# Nanobody designs against phenylacetic acid degradation protein PaaD

Target, PaaD from Agromyces: MTDAATEPAINREMMQRDRAAAWLGLVVERDDPGHAVVSMVVREEMTNGFGITHGGIVFALADTAFAISCNEDERVTVAAGADIAFLKSTVPGQTLTATAVRRTRSGRTGLYDVSVVDEHGEAVAEFRGRSISTNRTF

Starting nanobody, numbered sequentially along the chain: QVQLQESGGGLVQAGGSLRLSCAASGSTLSDSYNGWYRQAPGKEREFVAAIMIRGTPNYADSVKGRFTISRDNAKNTVYLQMNSLKPEDTAVYYCAVLEFTPPVKKYWGQGTQVTVSS

Here is the predicted structure of the unmutated complex.
């Protein structure tokens, strides 16, 4: 029996100093231009007063996937706005996976969709981010 | 088209071991989420274990320390090593693949029976 080895971590420069992502325990599963996949295991300290995953934590997961996906080239690209719909509550122990994809990019502006699913593939949240590329480069 | 073929189920005494296999075609397992789920009669299908794209394993609390998920990328196959089996582990075990494409796609195998006798 041969166990598959864990792949080396994707270590994007922008993520190296992302202390929020580190605290959340985010794992970058895929990082292609305009397509990012990020996973997170919900921990007990991530719950709100009802014992379910805090909406802000779900937002942070989606926002990180968005940030990775929209930084497709040498220009530093940042969020200009975002909207989220929360579709299903989650609890500690569940694995959430955010898939961010480019919808369109025009000039300095981009639009990206992020779908968050649980370990059953059921929809947890839908997120849309609007990006703007700055004059700064990495 | 994605096809998943589970194997390795059977009857085993409590305390015994089984190794389940899920061979995939039409999808590259190293590019996807690969999971095992189980369904006992009269119960909902529940999560057992998964291996993420980058190879990180995740387990349900009920199987931690007893089950090990692994993936052989060369054979495009995911495995579930089940040790210290209990009668409560009796169920049909399904493998599943999540492709994180727009949209996210899920595929199921046909299932394999695991029966743990006292």
């Amino acid at each position: 029996m041969t166990d598959a080895a864990t792949e080396p971590a994707i270590n994007r420069e922008m993520m190296q100093r992302d202390r929020a992502a580190a605290w959340l325990g985010l794992v970058v599963e895929r990082d292609d231009p305009g397509h990012a996949v990020v996973s997170m295991v919900v921990r007990e300290e991530m719950t709100n007063g009802f014992g379910i995953t805090h909406g802000g934590i779900v937002f942070a997961l989606a926002d990180t996937a968005f940030a990775i996906s929209c930084n497709e080239d040498e220009r530093v690209t940042v969020a200009a706005g975002a909207d989220i719909a929360f579709l299903k509550s989650t609890v500690p122990g569940q694995t959430l996976t955010a898939t961010a994809v480019r919808r369109t990019r025009s000039g300095r502006t981009g639009l990206y969709d992020v779908s968050v699913v649980d370990e059953h593939g059921e929809a947890v949240a839908e997120f849309r981010g609007r990006s703007i590329s700055t004059n700064r480069t990495f | 088209q994605v096809q998943l073929q589970e194997s390795g189920g059977g009857l085993v005494q409590a305390g015994g071991s089984l190794r389940l296999s899920c061979a995939a075609s039409g999808s590259t397992l190293s590019d996807s989420y690969n999971g095992w789920y189980r369904q006992a009669p009269g119960k909902e299908r529940e999560f057992v274990a998964a291996i993420m794209i980058r190879g990180t394993p995740n387990y349900a609390d009920s199987v931690k320390g007893r089950f090990t998920i692994s993936r052989d990328n060369a054979k495009n196959t995911v495995y579930l090593q089940m040790n210290s089996l209990k009668p409560e582990d009796t169920a049909v075990y399904y493998c599943a693949v999540l492709e994180f494409t727009p949209p996210v796609k899920k595929y199921w195998g046909q299932g394999t029976q695991v029966t743990v006798s006292s």

All structures here are computer models, and the effects on binding are predicted from them rather than measured.

## 1. Ile53Leu/Thr56Ala/Phe100Leu

In the binder's CDR2, Ile53 contacts target Glu29 and Thr56 grazes target Thr6. In CDR3, Phe100 lies on the target's Val37, Thr97 and Thr99, with a backbone hydrogen bond to His35.

Predicted affinity is far lower than for the starting design. No reliable pose emerges, so the cause is unclear, though leucine may cover that strand surface less well than a ring.

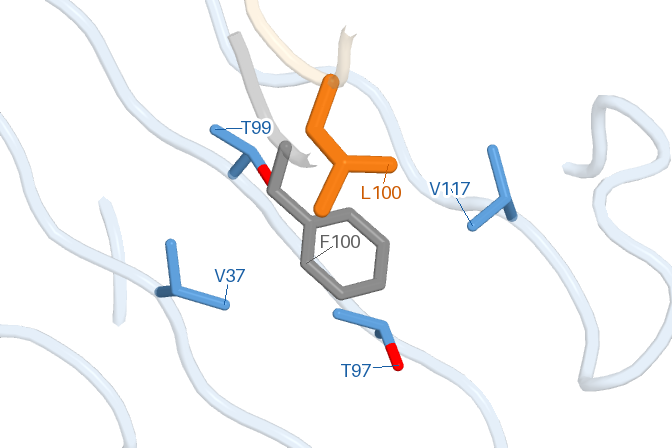
Phe100Leu beside target Val37, Thr97 and Thr99, with the old side chain gray, the new one orange and target residues blue. Each close-up shows one of several predicted models, with close polar atoms joined by dashes; the description keeps to bonds found in a majority of the models.

## 2. Tyr33Asn/Met52Thr/Thr56Trp/Phe100Tyr

Tyr33 in CDR1 packs against target Glu119 and hydrogen-bonds to its backbone, while Met52 in CDR2 rests on target Glu29 and Thr95. Thr56 and Phe100 sit as before.

These swaps give much lower predicted affinity and an uncertain pose. Shortening two contact residues could be costly, but no single swap can be blamed.

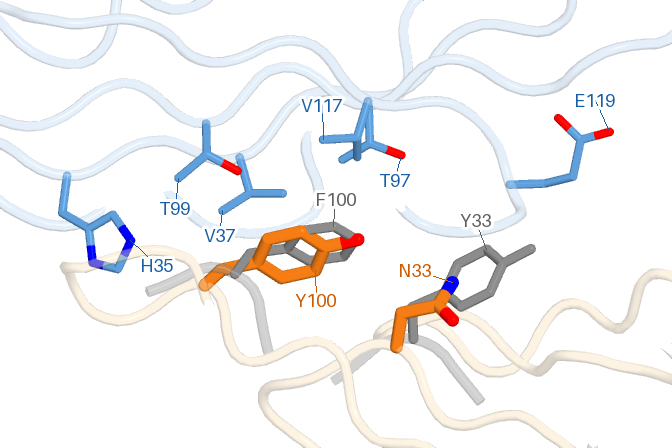
Phe100Tyr and Tyr33Asn with target Val37, Thr97, Thr99 and Glu119.

## 3. Tyr33Phe/Phe100Trp

The binder loses the Tyr33 hydroxyl next to target Glu119, and the Phe100 ring over target Val37 is enlarged.

Predicted affinity is again far lower, with no dependable pose. A lost hydrogen bond or an oversized ring could be responsible. The starting design remains the running best.

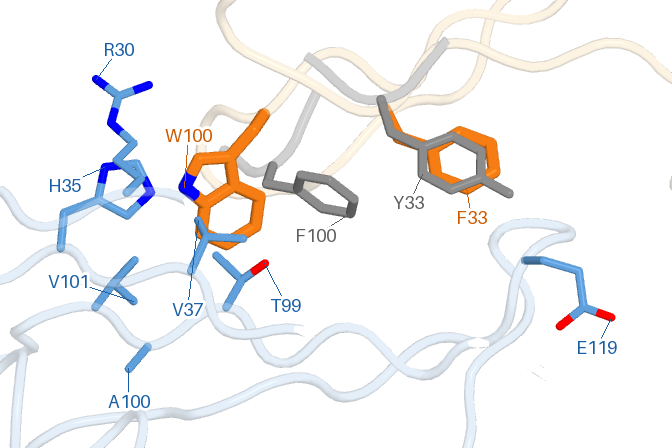
Phe100Trp and Tyr33Phe, laid onto the earlier design's pose, with target His35, Val37, Thr99 and Glu119.

## 4. Thr56Arg/Pro102Ile

Thr56 only brushes target Thr6, and Pro102 in CDR3 touches just target Val101.

Predicted affinity is far higher, and both swaps enter the running best. Arg56 forms a salt bridge with target Glu29, hydrogen-bonds to Ser39 and packs against Val27. Ile102 spreads across the target's Thr99, Val101, Asp113, Val114 and Ser115. Charge pairing and broader coverage of the strands probably both help, though their shares are unknown.

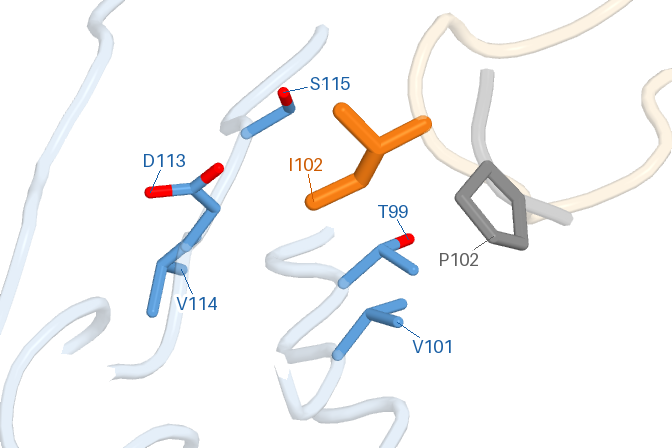
Pro102Ile with target Thr99, Val101, Asp113, Val114 and Ser115.

## 5. Arg54Glu/Gly55Met/Phe100Leu

Arg54 in CDR2 makes a salt bridge with target Glu7 and also contacts Pro8, Ile10 and Glu29. Its neighbour Gly55 skims target Ala5 and Thr6, and Phe100 covers its usual patch.

The result is lower predicted affinity than for design 4, and the pose shifts. Met55 reaches the target's Val27, Ser39, Met40 and Val41, but Glu54 keeps only Glu29 and Leu100 loses Thr99. Placing an acid beside target Glu29 while giving up a salt bridge may outweigh the added packing.

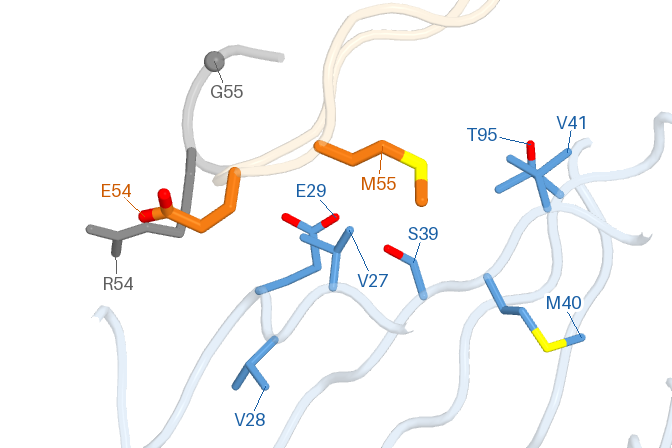
Arg54Glu and Gly55Met with target Val27, Glu29, Ser39, Met40 and Val41.

## 6. Met52Ala/Lys106Arg

Met52 leans on target Glu29. Lys106 in CDR3 packs against target Gly121 and pairs with Glu122.

Predicted affinity is lower. Arg106 keeps the salt bridge and hydrogen-bonds to the backbone of target His120, whereas Ala52 hardly reaches Glu29. Elsewhere the binder gains contacts with His120 but loses some with Glu119 and Thr95. Removing the methionine's bulk plausibly loosens the fit.

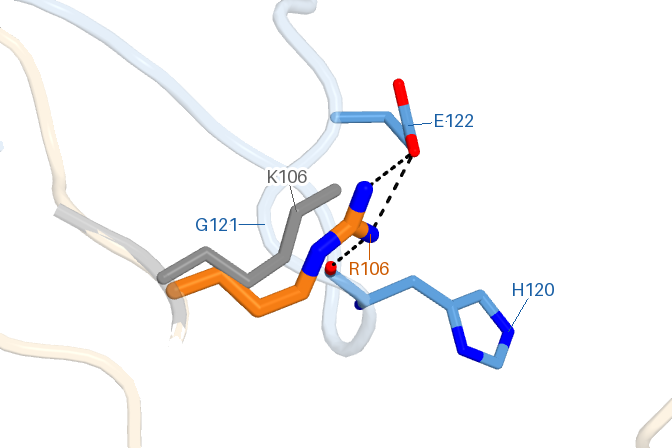
Lys106Arg with target His120, Gly121 and Glu122.

## 7. Asn58Arg/Leu98Ile/Ile102Tyr/Lys106Val

Asn58 in CDR2 hydrogen-bonds to target Thr95. In CDR3, Leu98 and Lys106 both touch target Gly121, the lysine also pairs with Glu122, and Ile102 covers the patch around Val101.

With higher predicted affinity, this design becomes the running best and all its swaps carry forward. Arg58 keeps the bond to target Thr95 and adds packing on Val41. Tyr102 lies on target Val101, Asp113 and Ser115 and hydrogen-bonds to Glu126. Ile98 and Val106 both stay on Gly121, although the salt bridge is gone. The longer reach at 58 and 102 may explain the gain.

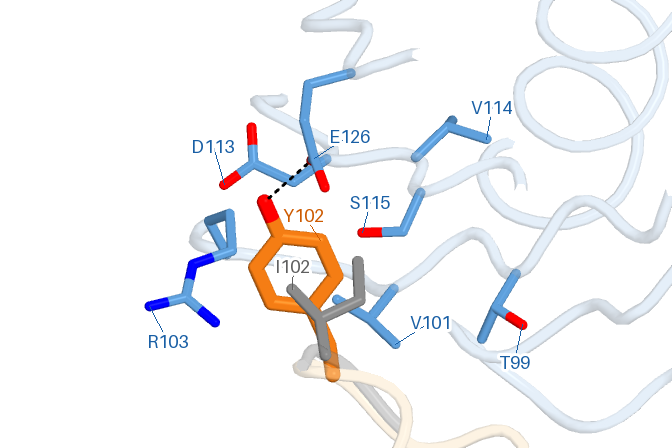
Ile102Tyr with target Val101, Asp113, Ser115 and Glu126.

## 8. Arg58Asp/Phe100Leu/Tyr102Asp

Arg58 contacts target Val41 and Thr95, while Phe100 and Tyr102 lay their rings on the target strands bearing Val37 and Val101.

Against design 7, predicted affinity is much lower, and the binder cannot be placed reliably. Two rings are gone, and target Asp113 and Glu126 might repel an aspartate at 102.

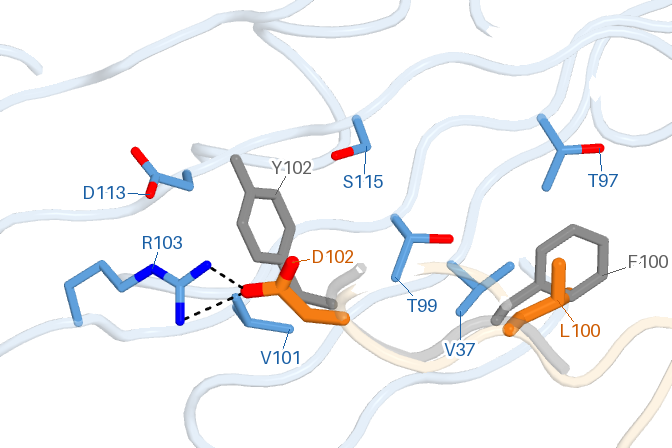
Tyr102Asp and Phe100Leu with target Val37, Thr99, Val101 and Asp113.

## 9. Arg54Ser/Ile98Val/Thr101Ile

Arg54 pairs with target Glu7 and contacts Pro8 and Glu29. Ile98 touches target Gly121, and the binder's Thr101 in CDR3 grazes target Thr99.

Far lower predicted affinity follows. Ser54 hydrogen-bonds to target Glu29 but lets go of Glu7 and Pro8, Val98 has no stable contact, and Ile101 still only grazes Thr99. The shorter side chains at 54 and 98 seem to surrender contact that nothing replaces.

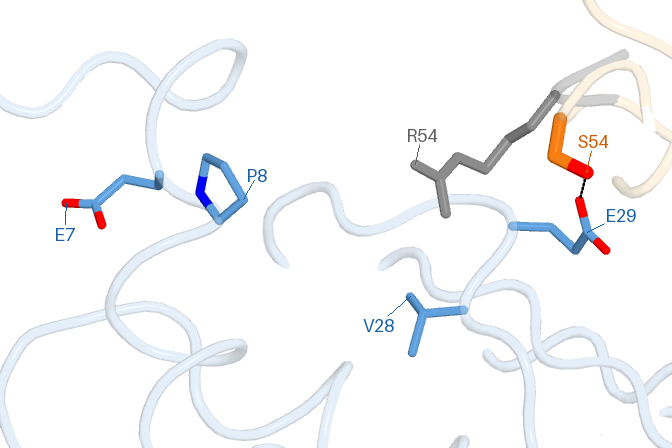
Arg54Ser with target Glu7, Pro8 and Glu29.

## 10. Tyr33Phe/Phe100Tyr/Tyr102Trp

In the running best, Tyr33 only just meets target Glu119. Phe100 lies on target Val37, Thr97 and Thr99, and Tyr102 sits over Val101 with a hydrogen bond to Glu126.

Predicted affinity is higher, making this the running best. Phe33 packs against target Glu119, and Tyr100 keeps the phenylalanine's contacts. Trp102 trades the Glu126 bond for packing on target Val114, so broader ring contact may be the benefit. Arg54 also leaves target Glu7 and gains a backbone hydrogen bond to Glu29.

Phe33 and Tyr100 appeared in designs 3 and 2, respectively, so those losses probably depended on the accompanying swaps or the earlier background.

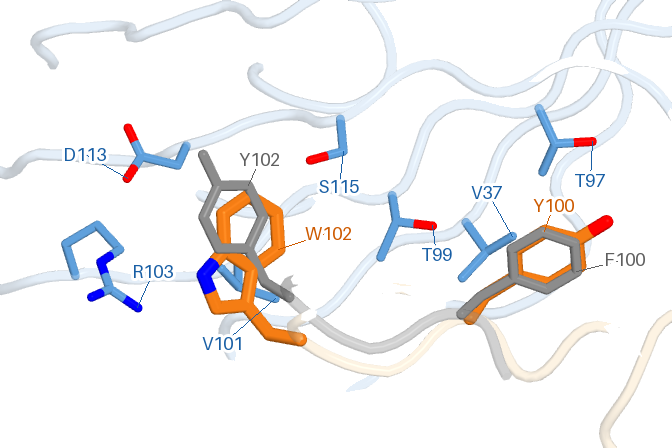
Tyr102Trp and Phe100Tyr with target Val37, Thr97, Thr99, Val101, Asp113 and Ser115.

## 11. Asp31Asn/Ile51Leu/Ile98Leu/Val104Pro

Asp31 in CDR1 and Ile51 in CDR2 make no lasting target contact. In CDR3, Ile98 touches target Gly121 and Val104 rests on target Val117.

Predicted affinity is far lower than for design 10, with no trustworthy pose. Leu98 was accommodated in earlier designs, so proline distorting CDR3 is a likelier, though unproven, cause.

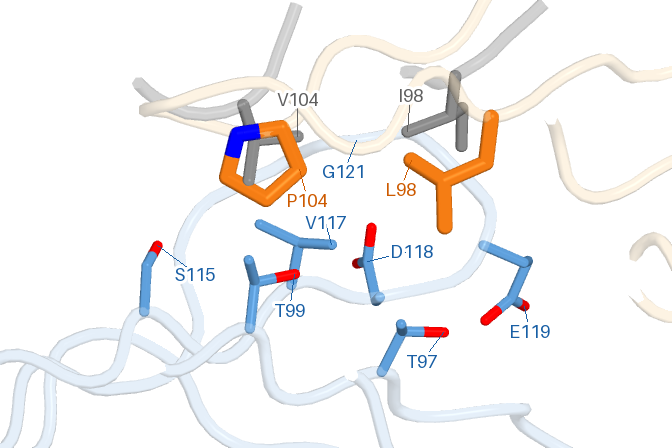
Ile98Leu and Val104Pro with target Val117, Glu119 and Gly121.

## 12. Trp102Tyr/Val106Ala

Trp102 covers the target's Val101, Asp113, Val114 and Ser115, and Val106 sits against Gly121.

This pair has lower predicted affinity. Tyr102 regains the hydrogen bond to target Glu126 but loses Val114, while Ala106 leaves Gly121 and only brushes His120. Arg54 returns to target Glu7 and loses its backbone bond to Glu29. The reduced nonpolar packing appears to cost more than the hydrogen bond at 102 recovers.

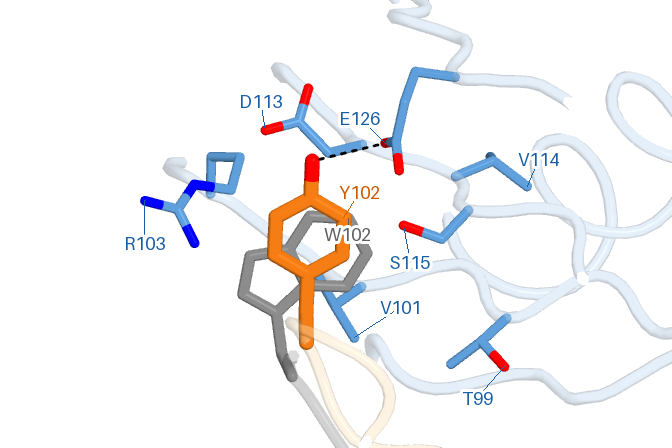
Trp102Tyr with target Val101, Asp113, Val114, Ser115 and Glu126.

## 13. Asp31Val/Arg54Ser/Thr101Met

Asp31 has no steady partner, Arg54 packs against target Glu29 and bonds to it through the backbone, and Thr101 skims target Thr99.

Predicted affinity comes out lower. Val31 finds no partner either, Ser54 replaces packing on target Glu29 with another hydrogen bond, and Met101 reaches target His35. Meanwhile Trp102 loses target Val114 and Ser115, suggesting that a local gain can disturb a neighbour's packing.

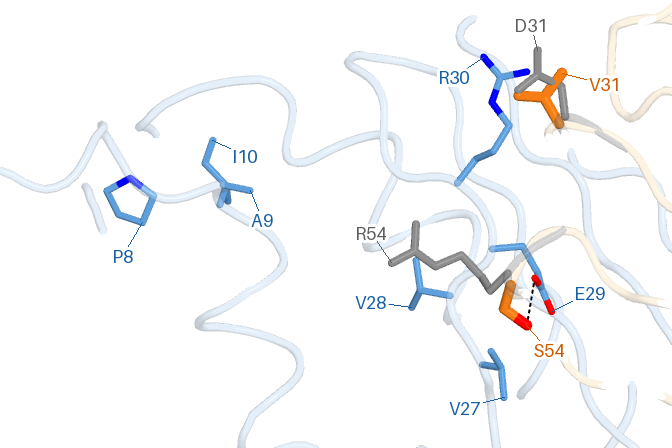
Arg54Ser and Asp31Val with target Pro8, Ile10, Glu29 and Arg30.

## 14. Arg54Asn/Arg58Gly/Val104Leu/Val106Asp

Arg54 contacts target Glu29, and Arg58 spans target Val41, Gly93 and Thr95. Val104 and Val106 rest on target Val117 and Gly121, respectively.

Predicted affinity is much lower, and the pose is unresolved. Removing two arginines and adding an aspartate may suit this acidic face poorly, but the effects cannot be separated.

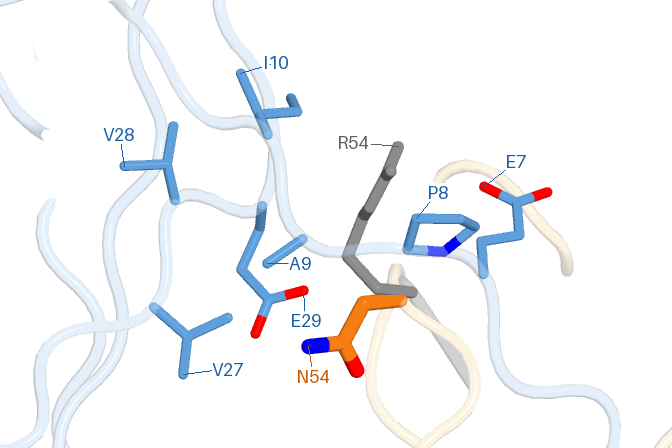
Arg54Asn, laid onto the earlier design's pose, with target Glu7, Pro8, Ile10 and Glu29.

## 15. Ile53Thr/Gly55Gln/Tyr100Thr

Ile53 packs against target Glu29, Gly55 has no regular contact, and Tyr100 covers target Val37, Thr97 and Thr99.

Here predicted affinity is far lower, and the model settles on no reliable pose. Threonine is probably too small to replace the ring at 100, although the CDR2 swaps may also contribute.

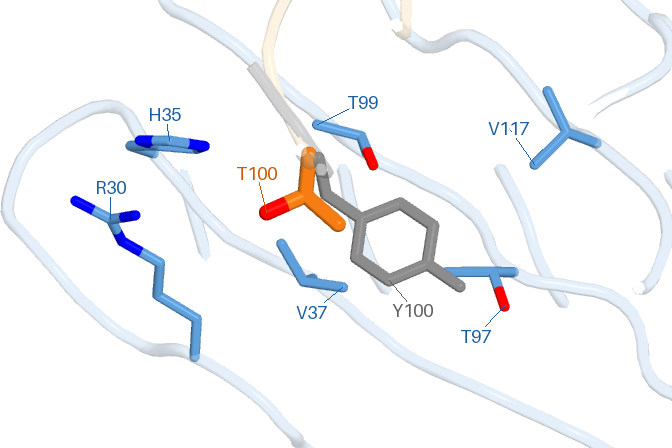
Tyr100Thr with target His35, Val37, Thr97 and Thr99.

## 16. Asp31Glu/Arg54Lys/Gly55Ser/Tyr100Gln

Asp31 and Gly55 lack steady partners, Arg54 sits against target Glu29, and Tyr100 occupies the patch around target Val37.

Predicted affinity is lower. Glu31 grazes target Arg30, Lys54 keeps the arginine's contacts, and Ser55 touches target Val27 and hydrogen-bonds to Glu29. Gln100 hydrogen-bonds to target Thr99 but loses Thr97. Phe33 moves from target Glu119 to Glu29 and Thr97, while Met52 loses Glu29 and Thr95. The added polar bonds apparently do not repay the disturbed packing.

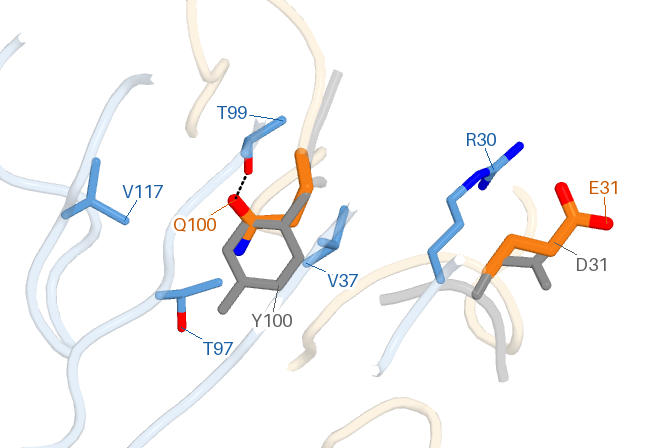
Tyr100Gln and Asp31Glu with target Arg30, Val37, Thr97 and Thr99.

## What the predictions favor

Design 10 is the overall best, with a confidently modelled interface and far higher predicted affinity than the start. It carries Tyr33Phe/Thr56Arg/Asn58Arg/Leu98Ile/Phe100Tyr/Pro102Trp/Lys106Val.

Final sequence: QVQLQESGGGLVQAGGSLRLSCAASGSTLSDSFNGWYRQAPGKEREFVAAIMIRGRPRYADSVKGRFTISRDNAKNTVYLQMNSLKPEDTAVYYCAVIEYTWPVKVYWGQGTQVTVSS

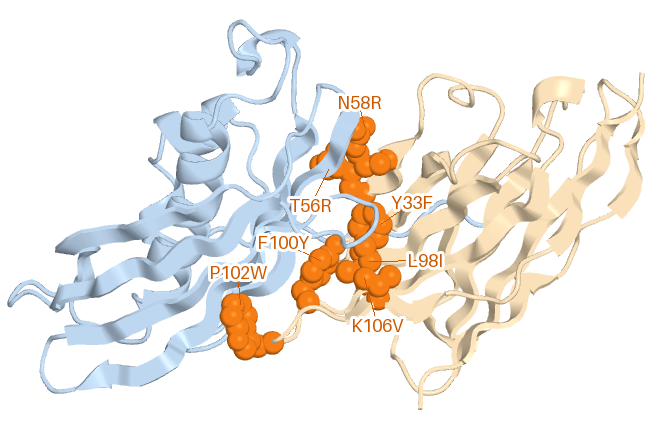
The final complex, with the target pale blue, the binder pale orange and side chains that differ from the start as orange spheres.

Every design combines swaps, so preferences at single positions are inferences. On the target's strands, the predictions favor broad CDR3 side chains: tyrosine or phenylalanine at 100 over Val37, Thr97 and Thr99, and tryptophan at 102 over Val101 and Asp113 to Ser115.

Around the target's Val117 to Gly121, they favor nonpolar packing from the binder's Phe33, Ile98, Val104 and Val106. Framework residues Tyr37 and Phe47, never varied, also contact target Glu119.

In CDR2, they favor keeping Met52, Ile53 and Arg54 against target Glu29, with Arg58 reaching Val41, Gly93 and Thr95. Arg56 arrives with the largest gain, but it is not among the final model's contacts, so its lasting role is uncertain.

The changes to avoid, judging by the designs with lower predicted affinity, are acids at binder positions 54, 58, 102 or 106, a nonaromatic residue at 100, proline at 104, and shorter side chains at 52, 54 or 98.